The target is a DUF6968 domain-containing protein from Streptomyces, and the sequence used here may be just one domain of it.

Target sequence: MTGGSVVDIQLGEVIAHRDVVADRKDGSSFPVAVRLWAPRRDSDPAGDWVCPCRLDGLGESRVWMIHGIDAVQALQLAFVCLKGQLAAVAEEEGLTFTWLGESGLAPGDVLG

Starting binder, an 81-residue minibinder: DKLSILFEKIRKIMKELGVSDELIEKILRQYEKLIKRRKNGFEKEDFIGNFFAIFYFTAKTNGYDDVDFGKFLKLLEKLFQ

Backbone model:
């Protein structure tokens, strides 16, 4: 994905941000961050709503422009995207998470 | 058309991962509802994020907790490379 820092600057207001630590089974750890921006109308007049979201720390930084029929759906699907992406990688690599000193967390504990 | 070809490839991927035909069609219908209103089509990032989110959500709510979502995501991303 090449929609990195320039896209972030143009995405508007960050409405949610969380930093966590990903813990590997071998005892090593690395930072992971999720970020969401405010849902807004798509620039396409016939289009729906867009909620930009971002995941850092699991390889390449990933940004998604998540669409929904309205702002609620766009926001909901953006959270689902982030949680699902975390869950997929966590299962593949055997990761658990630490947040606010609580370790052994699953992706659902991190993003609900 | 291009969407039909893409959906056929995605059906094959989901079948490989053990998803039932009934659930596959439900997922595809949900995604189709999102894109029917768009005149511009879809960008790679939009498709990957939105389709994965719909697939993950729908599979989880229908009891498919053991689907290899990581493999699905990798195969989905490869469709656009």
């Amino acid at each position: 994905m090449t929609g990195g820092s320039v896209v972030d600057i143009q995405l508007g207001e960050v409405i949610a941000h969380r930093d966590v630590v990903a813990d590997r089974k071998d005892g090593s750890s690395f930072p992971v961050a999720v970020r969401l921006w405010a849902p807004r109308r798509d620039s396409d007049p016939a289009g729906d709503w867009v909620c930009p979201c971002r995941l850092d720390g699991l390889g390449e930084s990933r940004v998604w422009m998540i669409h929904g029929i309205d702002a609620v759906q766009a926001l909901q699907l953006a959270f689902v995207c982030l949680k699902g992406q975390l869950a997929a990688v966590a299962e593949e690599e055997g990761l658990t998470f630490t947040w606010l000193g609580e370790s052994g967390l699953a992706p659902g504990d991190v993003l609900g | 058309d291009k969407l039909s070809i893409l959906f056929e490839k995605i059906r094959k991927i989901m079948k490989e991962l053990g998803v039932s035909d009934e659930l596959i069609e439900k997922i595809l219908r949900q995604y189709e509802k999102l894109i029917k209103r768009r005149k511009n089509g879809f960008e790679k990032e939009d498709f990957i994020g939105n389709f994965f989110a719909i697939f993950y959500f729908t599979a989880k709510t229908n009891g498919y907790d053991d689907v290899d979502f990581g493999k699905f995501l990798k195969l989905l991303e490869k469709l656009f490379q």

The site on the target combined a strand running from Arg62 to Gly68 with a neighbouring helix face bearing Val80, Cys81, Gly84, Gln85 and Ala87, with acidic residues at the edges. The binder's third helix lay across the middle, flanked by its fourth helix and by the loop after its second. All structures and binding effects described here were computed, and none was measured. Each step was compared with the reference, meaning the best design up to that point, and every swap refers to the binder.

## Step 1: N50Q

In silico, N50Q left affinity about where it was. The binder's Asn50, in helix 3, had rested on target Ile66 and hydrogen-bonded to the backbone of His67. Glutamine, one carbon longer, kept that bond but leaned on His67 instead, apparently an even trade. The starting design remained the reference.

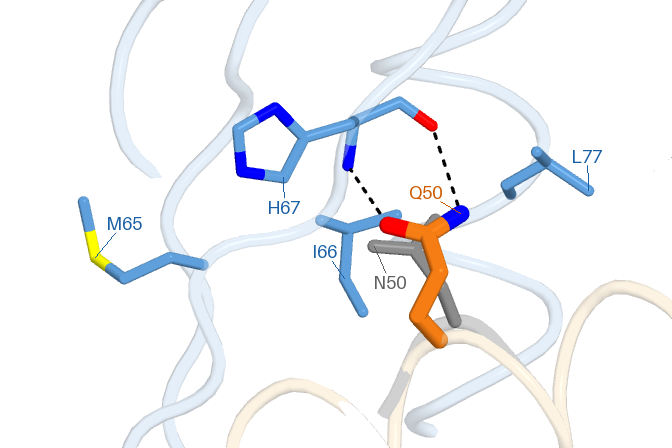
N50Q beside target Ile66 and His67, with the old side chain in gray, the new one in orange and target residues in blue. Only one of the repeated predictions is pictured each time, with dashes for its possible hydrogen bonds; a bond that most other predictions lack is treated as absent in the text.

## Step 2: L34A

Bearing L34A, the binder was predicted to bind less strongly. Its Leu34, in helix 2, had lain against target Gly68, and with alanine the model could not place the binder reliably. Glycine leaves backbone exposed, and a methyl group was probably too short to cover it. Leucine stayed.

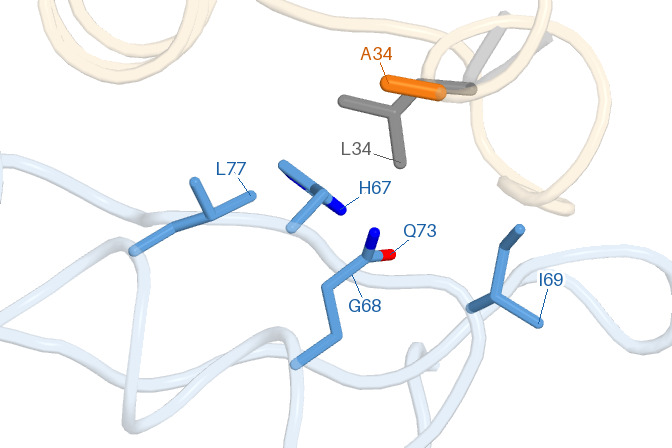
L34A laid onto the earlier design's pose, near target His67, Gly68 and Ile69.

## Step 3: L34N+G49M+A53F

Computed against the reference, L34N+G49M+A53F came out negative for binding. In helix 3, the binder's Gly49 had grazed target Trp64, Ile66 and Cys81, while its Ala53 sat on target Val80 and Cys81. Enlarging both and making position 34 polar left no dependable pose. The blame could not be divided, and all three were dropped.

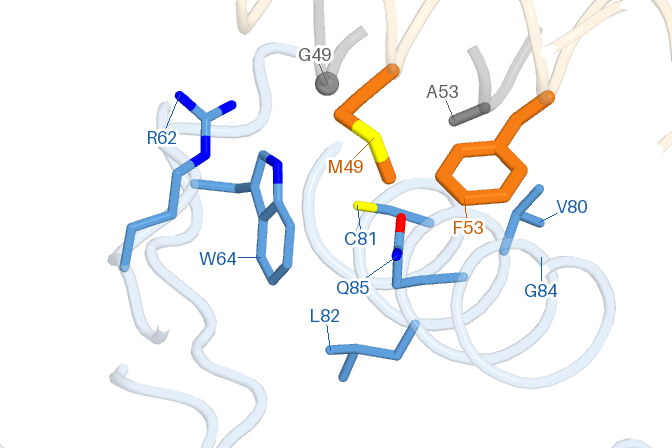
G49M and A53F near target Trp64, Val80 and Cys81.

## Step 4: F42M

In silico, F42M raised affinity. The binder's Phe42, in the loop before helix 3, had no consistent partner on the target, whereas methionine settled against target His67. A flexible side chain could plausibly reach the histidine where a rigid ring could not. This became the reference.

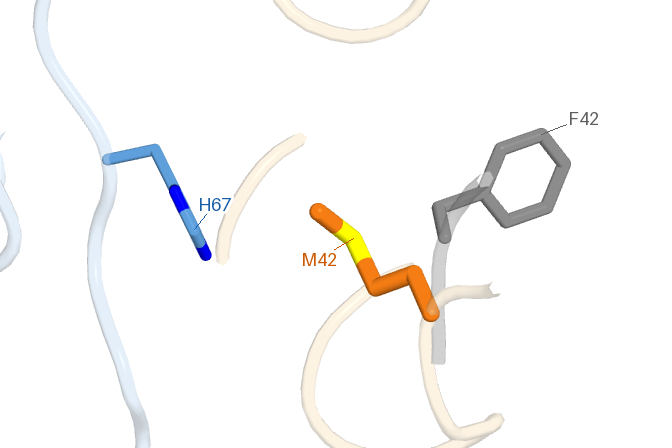
F42M beside target His67.

## Step 5: K74I

With K74I, the binder's predicted strength was essentially unchanged. Its Lys74, in helix 4, had formed a salt bridge with target Glu92, and isoleucine found no lasting contact. The binder's Leu34 also left target Gly68, and its Arg37 left target Asp48. Exposed ion pairs compete with water, which may explain the small cost. The swap was not kept.

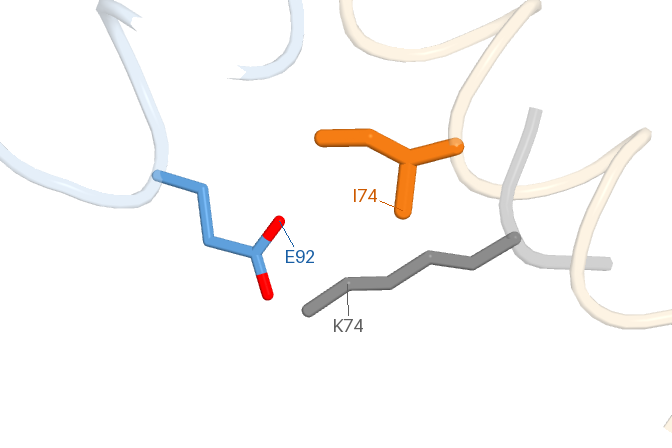
K74I near target Glu92.

## Step 6: L34F

The computed outcome for L34F was flat. The binder's Leu34 had covered target His67 and Gly68, while phenylalanine touched only His67. Unlike alanine, another large hydrophobe seemed an adequate stand-in, but it offered no advantage and the reference stood.

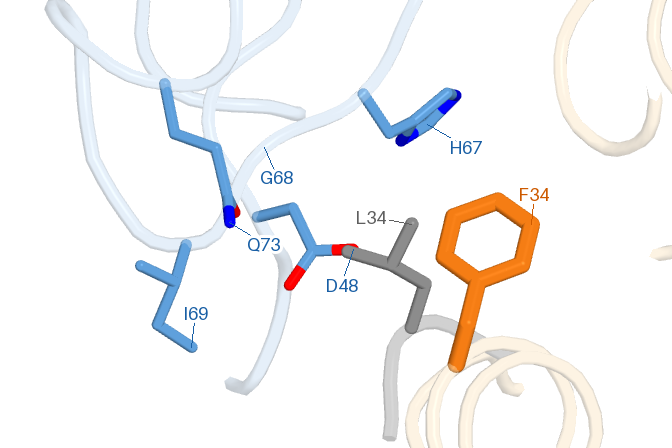
L34F near target His67 and Gly68.

## Step 7: E45Q+K74I

In silico, E45Q+K74I improved affinity. The binder's Glu45, in helix 3, had paired with target Arg62. Glutamine instead hydrogen-bonded to the backbone of target Val63 and lay against Trp64; an amide can donate a hydrogen bond to a strand, which a carboxylate cannot. The binder's Ile74 only brushed target Glu92. Since K74I alone had been neutral, E45Q appeared to make the difference, at least alongside Ile74. Both were carried forward.

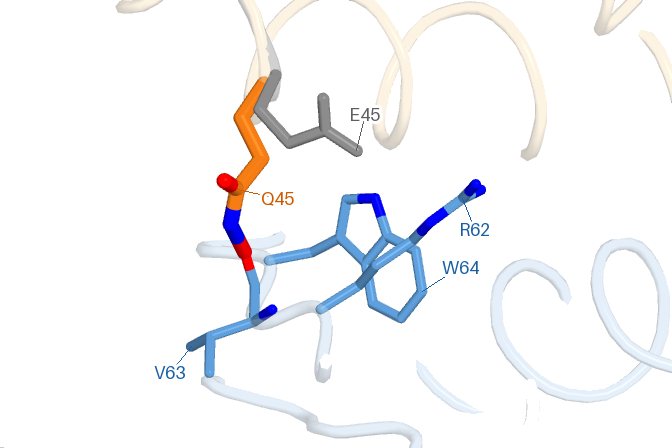
E45Q beside target Arg62, Val63 and Trp64.

## Step 8: D68P

Carrying D68P, the binder was expected to bind more strongly. Its Asp68, in the loop before helix 4, had made no regular contact. Proline only just reached target Glu91, but the backbone of binder Gly70 gained a hydrogen bond to that glutamate. Stiffening the loop, or removing a negative charge near an acidic patch, could account for this. Pro68 joined the reference.

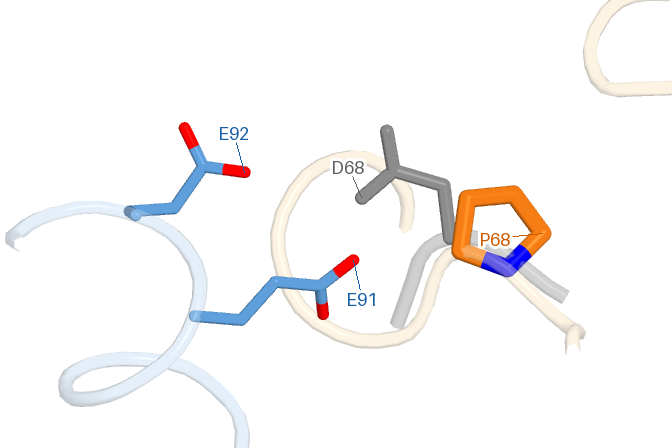
D68P near target Glu91 and Glu92.

## Step 9: K39P

Against the reference, K39P was computed as positive for binding. Neither lysine nor proline at this loop position held on to the target. Nearby, however, the binder's Arg37 gained a salt bridge to target Asp42, a backbone hydrogen bond to Asp48 and contact with His67. In helix 4, binder Leu73 lost target Gln85 and Ala88, and binder Ile74 lost target Glu92. Proline may have set the loop in a shape that presented the arginine better, and it was kept.

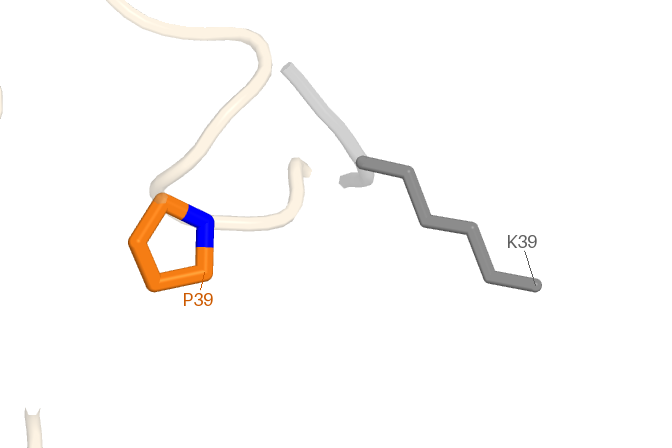
K39P with the old binder laid onto the new pose, and no target residue close enough to draw.

## Step 10: L34F

In silico, L34F lowered affinity in this background. The binder's Leu34 now rested on target Gln73 and shared a backbone-to-backbone hydrogen bond with target Ile69. Phenylalanine kept both and also reached target Leu77, so the contacts did not explain the loss. Leucine was retained.

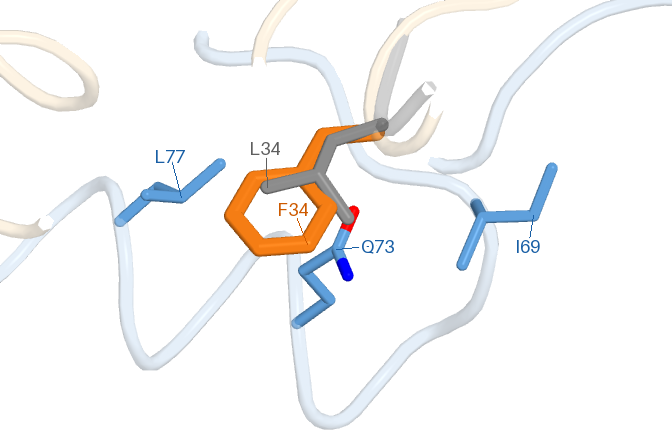
L34F near target Ile69, Gln73 and Leu77.

## Step 11: N50Q

Bearing N50Q, the binder was modelled as binding less strongly. Both amides lay on target Ile66 and His67 and bonded to the His67 backbone. Elsewhere, binder Lys36 even gained contact with target Asp48, and binder Leu73 with target Gln85. Nothing in these contacts accounted for the decline, and Asn50 stayed.

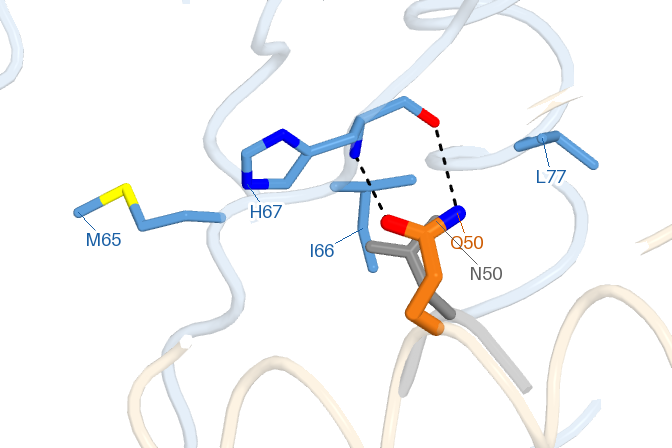
N50Q beside target Met65, Ile66 and His67.

## Step 12: G49L

The computed outcome for G49L was strongly negative. The binder's Gly49 had skimmed target Trp64, Ile66 and Cys81, and leucine left no credible docked arrangement. Helix 3 probably passed too close to the target here to admit a bulky side chain, consistent with the earlier variant containing methionine. The swap was discarded.

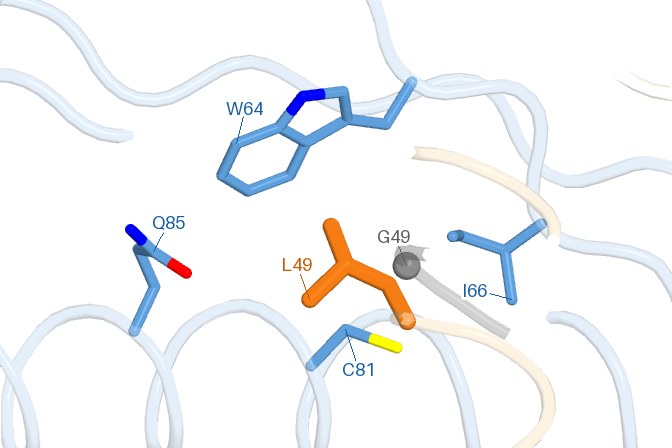
G49L among target Trp64, Ile66, Cys81 and Gln85.

## Step 13: A53W

In silico, A53W sharply reduced affinity. The methyl of binder Ala53 had fitted against target Val80 and Cys81, and with tryptophan the binder's placement became uncertain. An indole one turn along from Gly49 would likely prop the two helices apart, as the earlier phenylalanine may have done. Alanine remained.

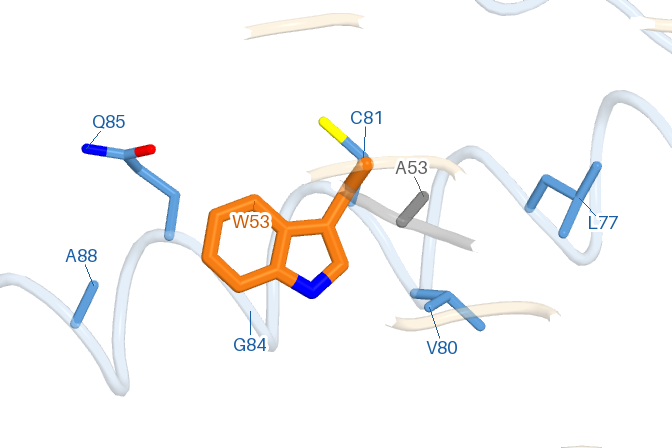
A53W against target Leu77, Val80, Cys81 and Gly84.

## Step 14: K44I+Y56V+F57V

With K44I+Y56V+F57V, the binder was predicted to bind more strongly. All three lay in helix 3, where position 44 made no sustained target contact before or after. The binder's Tyr56 had spread over target Val80, Lys83, Gly84 and Ala87, and its Phe57 had touched Val80; both valines met Val80 alone. Binder Ala53 exchanged target Cys81 for Leu77, and binder Phe52 lost target Gln85. Trimming the rings may have let the helix seat differently, but no single swap could be credited. All three entered the reference.

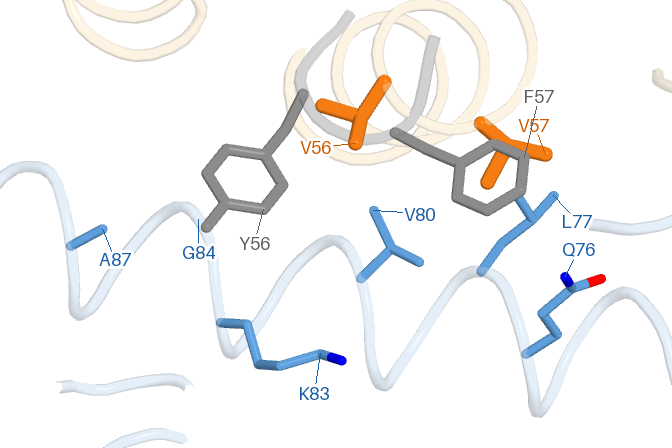
Y56V and F57V near target Leu77, Val80, Lys83, Gly84 and Ala87.

## Step 15: N40G+N50Q

Computed against the reference, N40G+N50Q was markedly negative for binding. The binder's loop position 40 stayed clear of the target, its Gln50 reproduced the asparagine's contacts with target Ile66 and His67, and its Val57 gained target Leu77. Glycine might have loosened the loop, but the contacts gave no explanation and this step could not separate the swaps. Neither was kept.

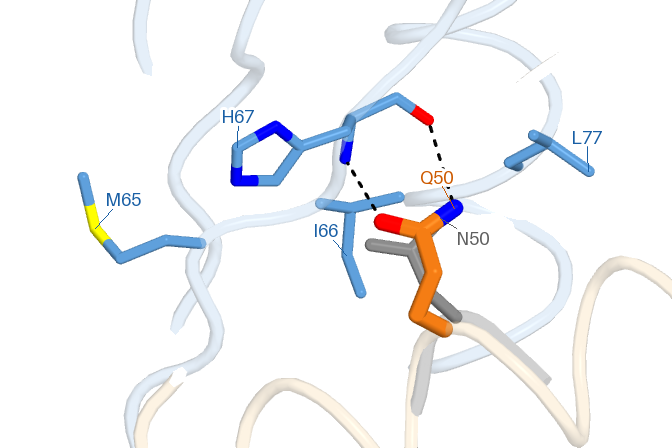
N50Q near target Ile66, His67 and Leu77.

## Step 16: L34F

In silico, L34F made little difference to affinity. Both side chains lay on target Ile69 and Gln73, with the backbone bond to Ile69 intact, and binder Gln45 regained its bond to the backbone of target Val63. The ring again brought no advantage, so the reference kept leucine.

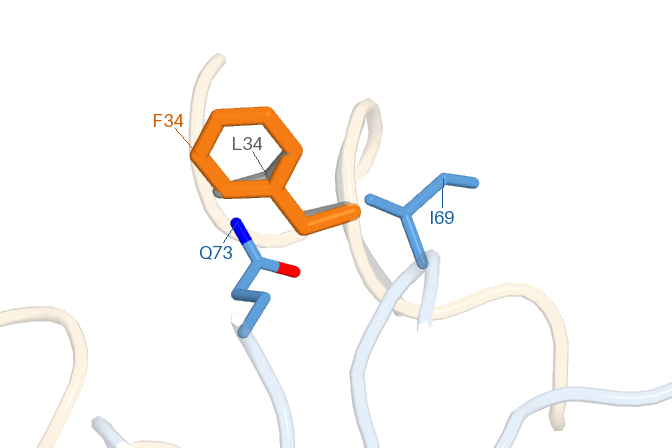
L34F beside target Ile69 and Gln73.

## Step 17: N50Q

Bearing N50Q alone, the binder was expected to bind far less strongly. Glutamine held target His67 but lost Ile66. Binder Leu34 left target Gln73, and binder Lys36 and Arg37 lost their backbone bonds to target Asp48, despite some new packing on the target helix. N50Q was thus enough for a large loss without N40G. Perhaps the extra carbon, tolerated at first, became harder to accommodate as the surrounding fit changed. Asn50 was retained.

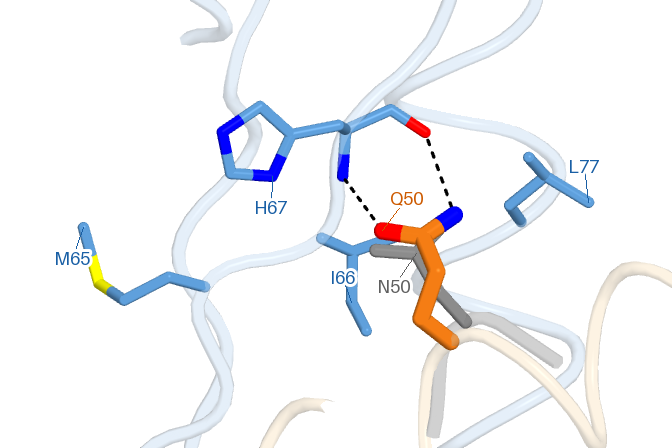
N50Q beside target Met65, Ile66, His67 and Leu77.

## Step 18: G70T

The computed outcome for G70T was positive. The binder's Gly70, in helix 4, had no steady partner in this reference, whereas threonine nestled against target Ala87, Ala88 and Glu91. Binder Phe52, Leu73 and Ile74 gained target Val80, Gly84 and Ala88 respectively, while binder Val57 lost Val80. A short, partly polar side chain seemed to fill a gap where two alanines met a charged edge. The swap was kept.

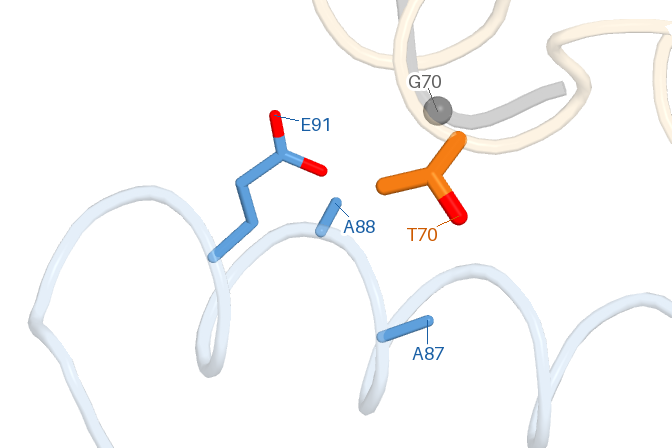
G70T against target Ala87, Ala88 and Glu91.

## The resulting design

The design from step 18 was the best overall, carrying K39P+F42M+K44I+E45Q+Y56V+F57V+D68P+G70T+K74I. It was predicted to bind far better than the starting design, with a confidently modelled interface.

Final binder: DKLSILFEKIRKIMKELGVSDELIEKILRQYEKLIKRRPNGMEIQDFIGNFFAIFVVTAKTNGYDDVPFTKFLILLEKLFQ

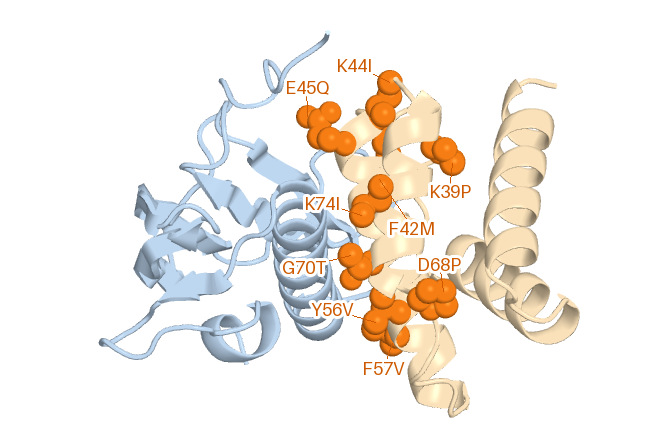
The whole final complex, with the target in pale blue, the binder in pale orange and side chains that differ from the start as orange spheres.

## What this target wants

Along the target strand, the predictions favored precise polar contacts backed by packing. Binder Asn50 and Asp46 bonded to the backbones of target His67 and Met65, binder Gln45 lay on target Trp64, and binder Met42 on target His67. Beside them, the models preferred leucine at binder position 34 and a proline-containing loop that offered Arg37 to target Asp42, Asp44 and Asp48.

Against the target helix, they favored small residues at binder positions 49 and 53, surrounded by hydrophobic ones: Phe52, Ile54 and Val56 covered target Leu77, Val80 and Gly84. The valines at binder positions 56 and 57 were supported only as part of a combined change. Further along, binder Pro68 and Thr70 suited the region around target Ala87, Ala88 and Glu91, with binder Leu73 and Ile74 packing alongside. Binder Glu77 kept a salt bridge to target Arg62, whereas those from binder positions 45 and 74 appeared dispensable.

The predictions argued against bulk at binder positions 49 and 53, against lengthening Asn50 to glutamine, and against shrinking Leu34, where phenylalanine was at best neutral.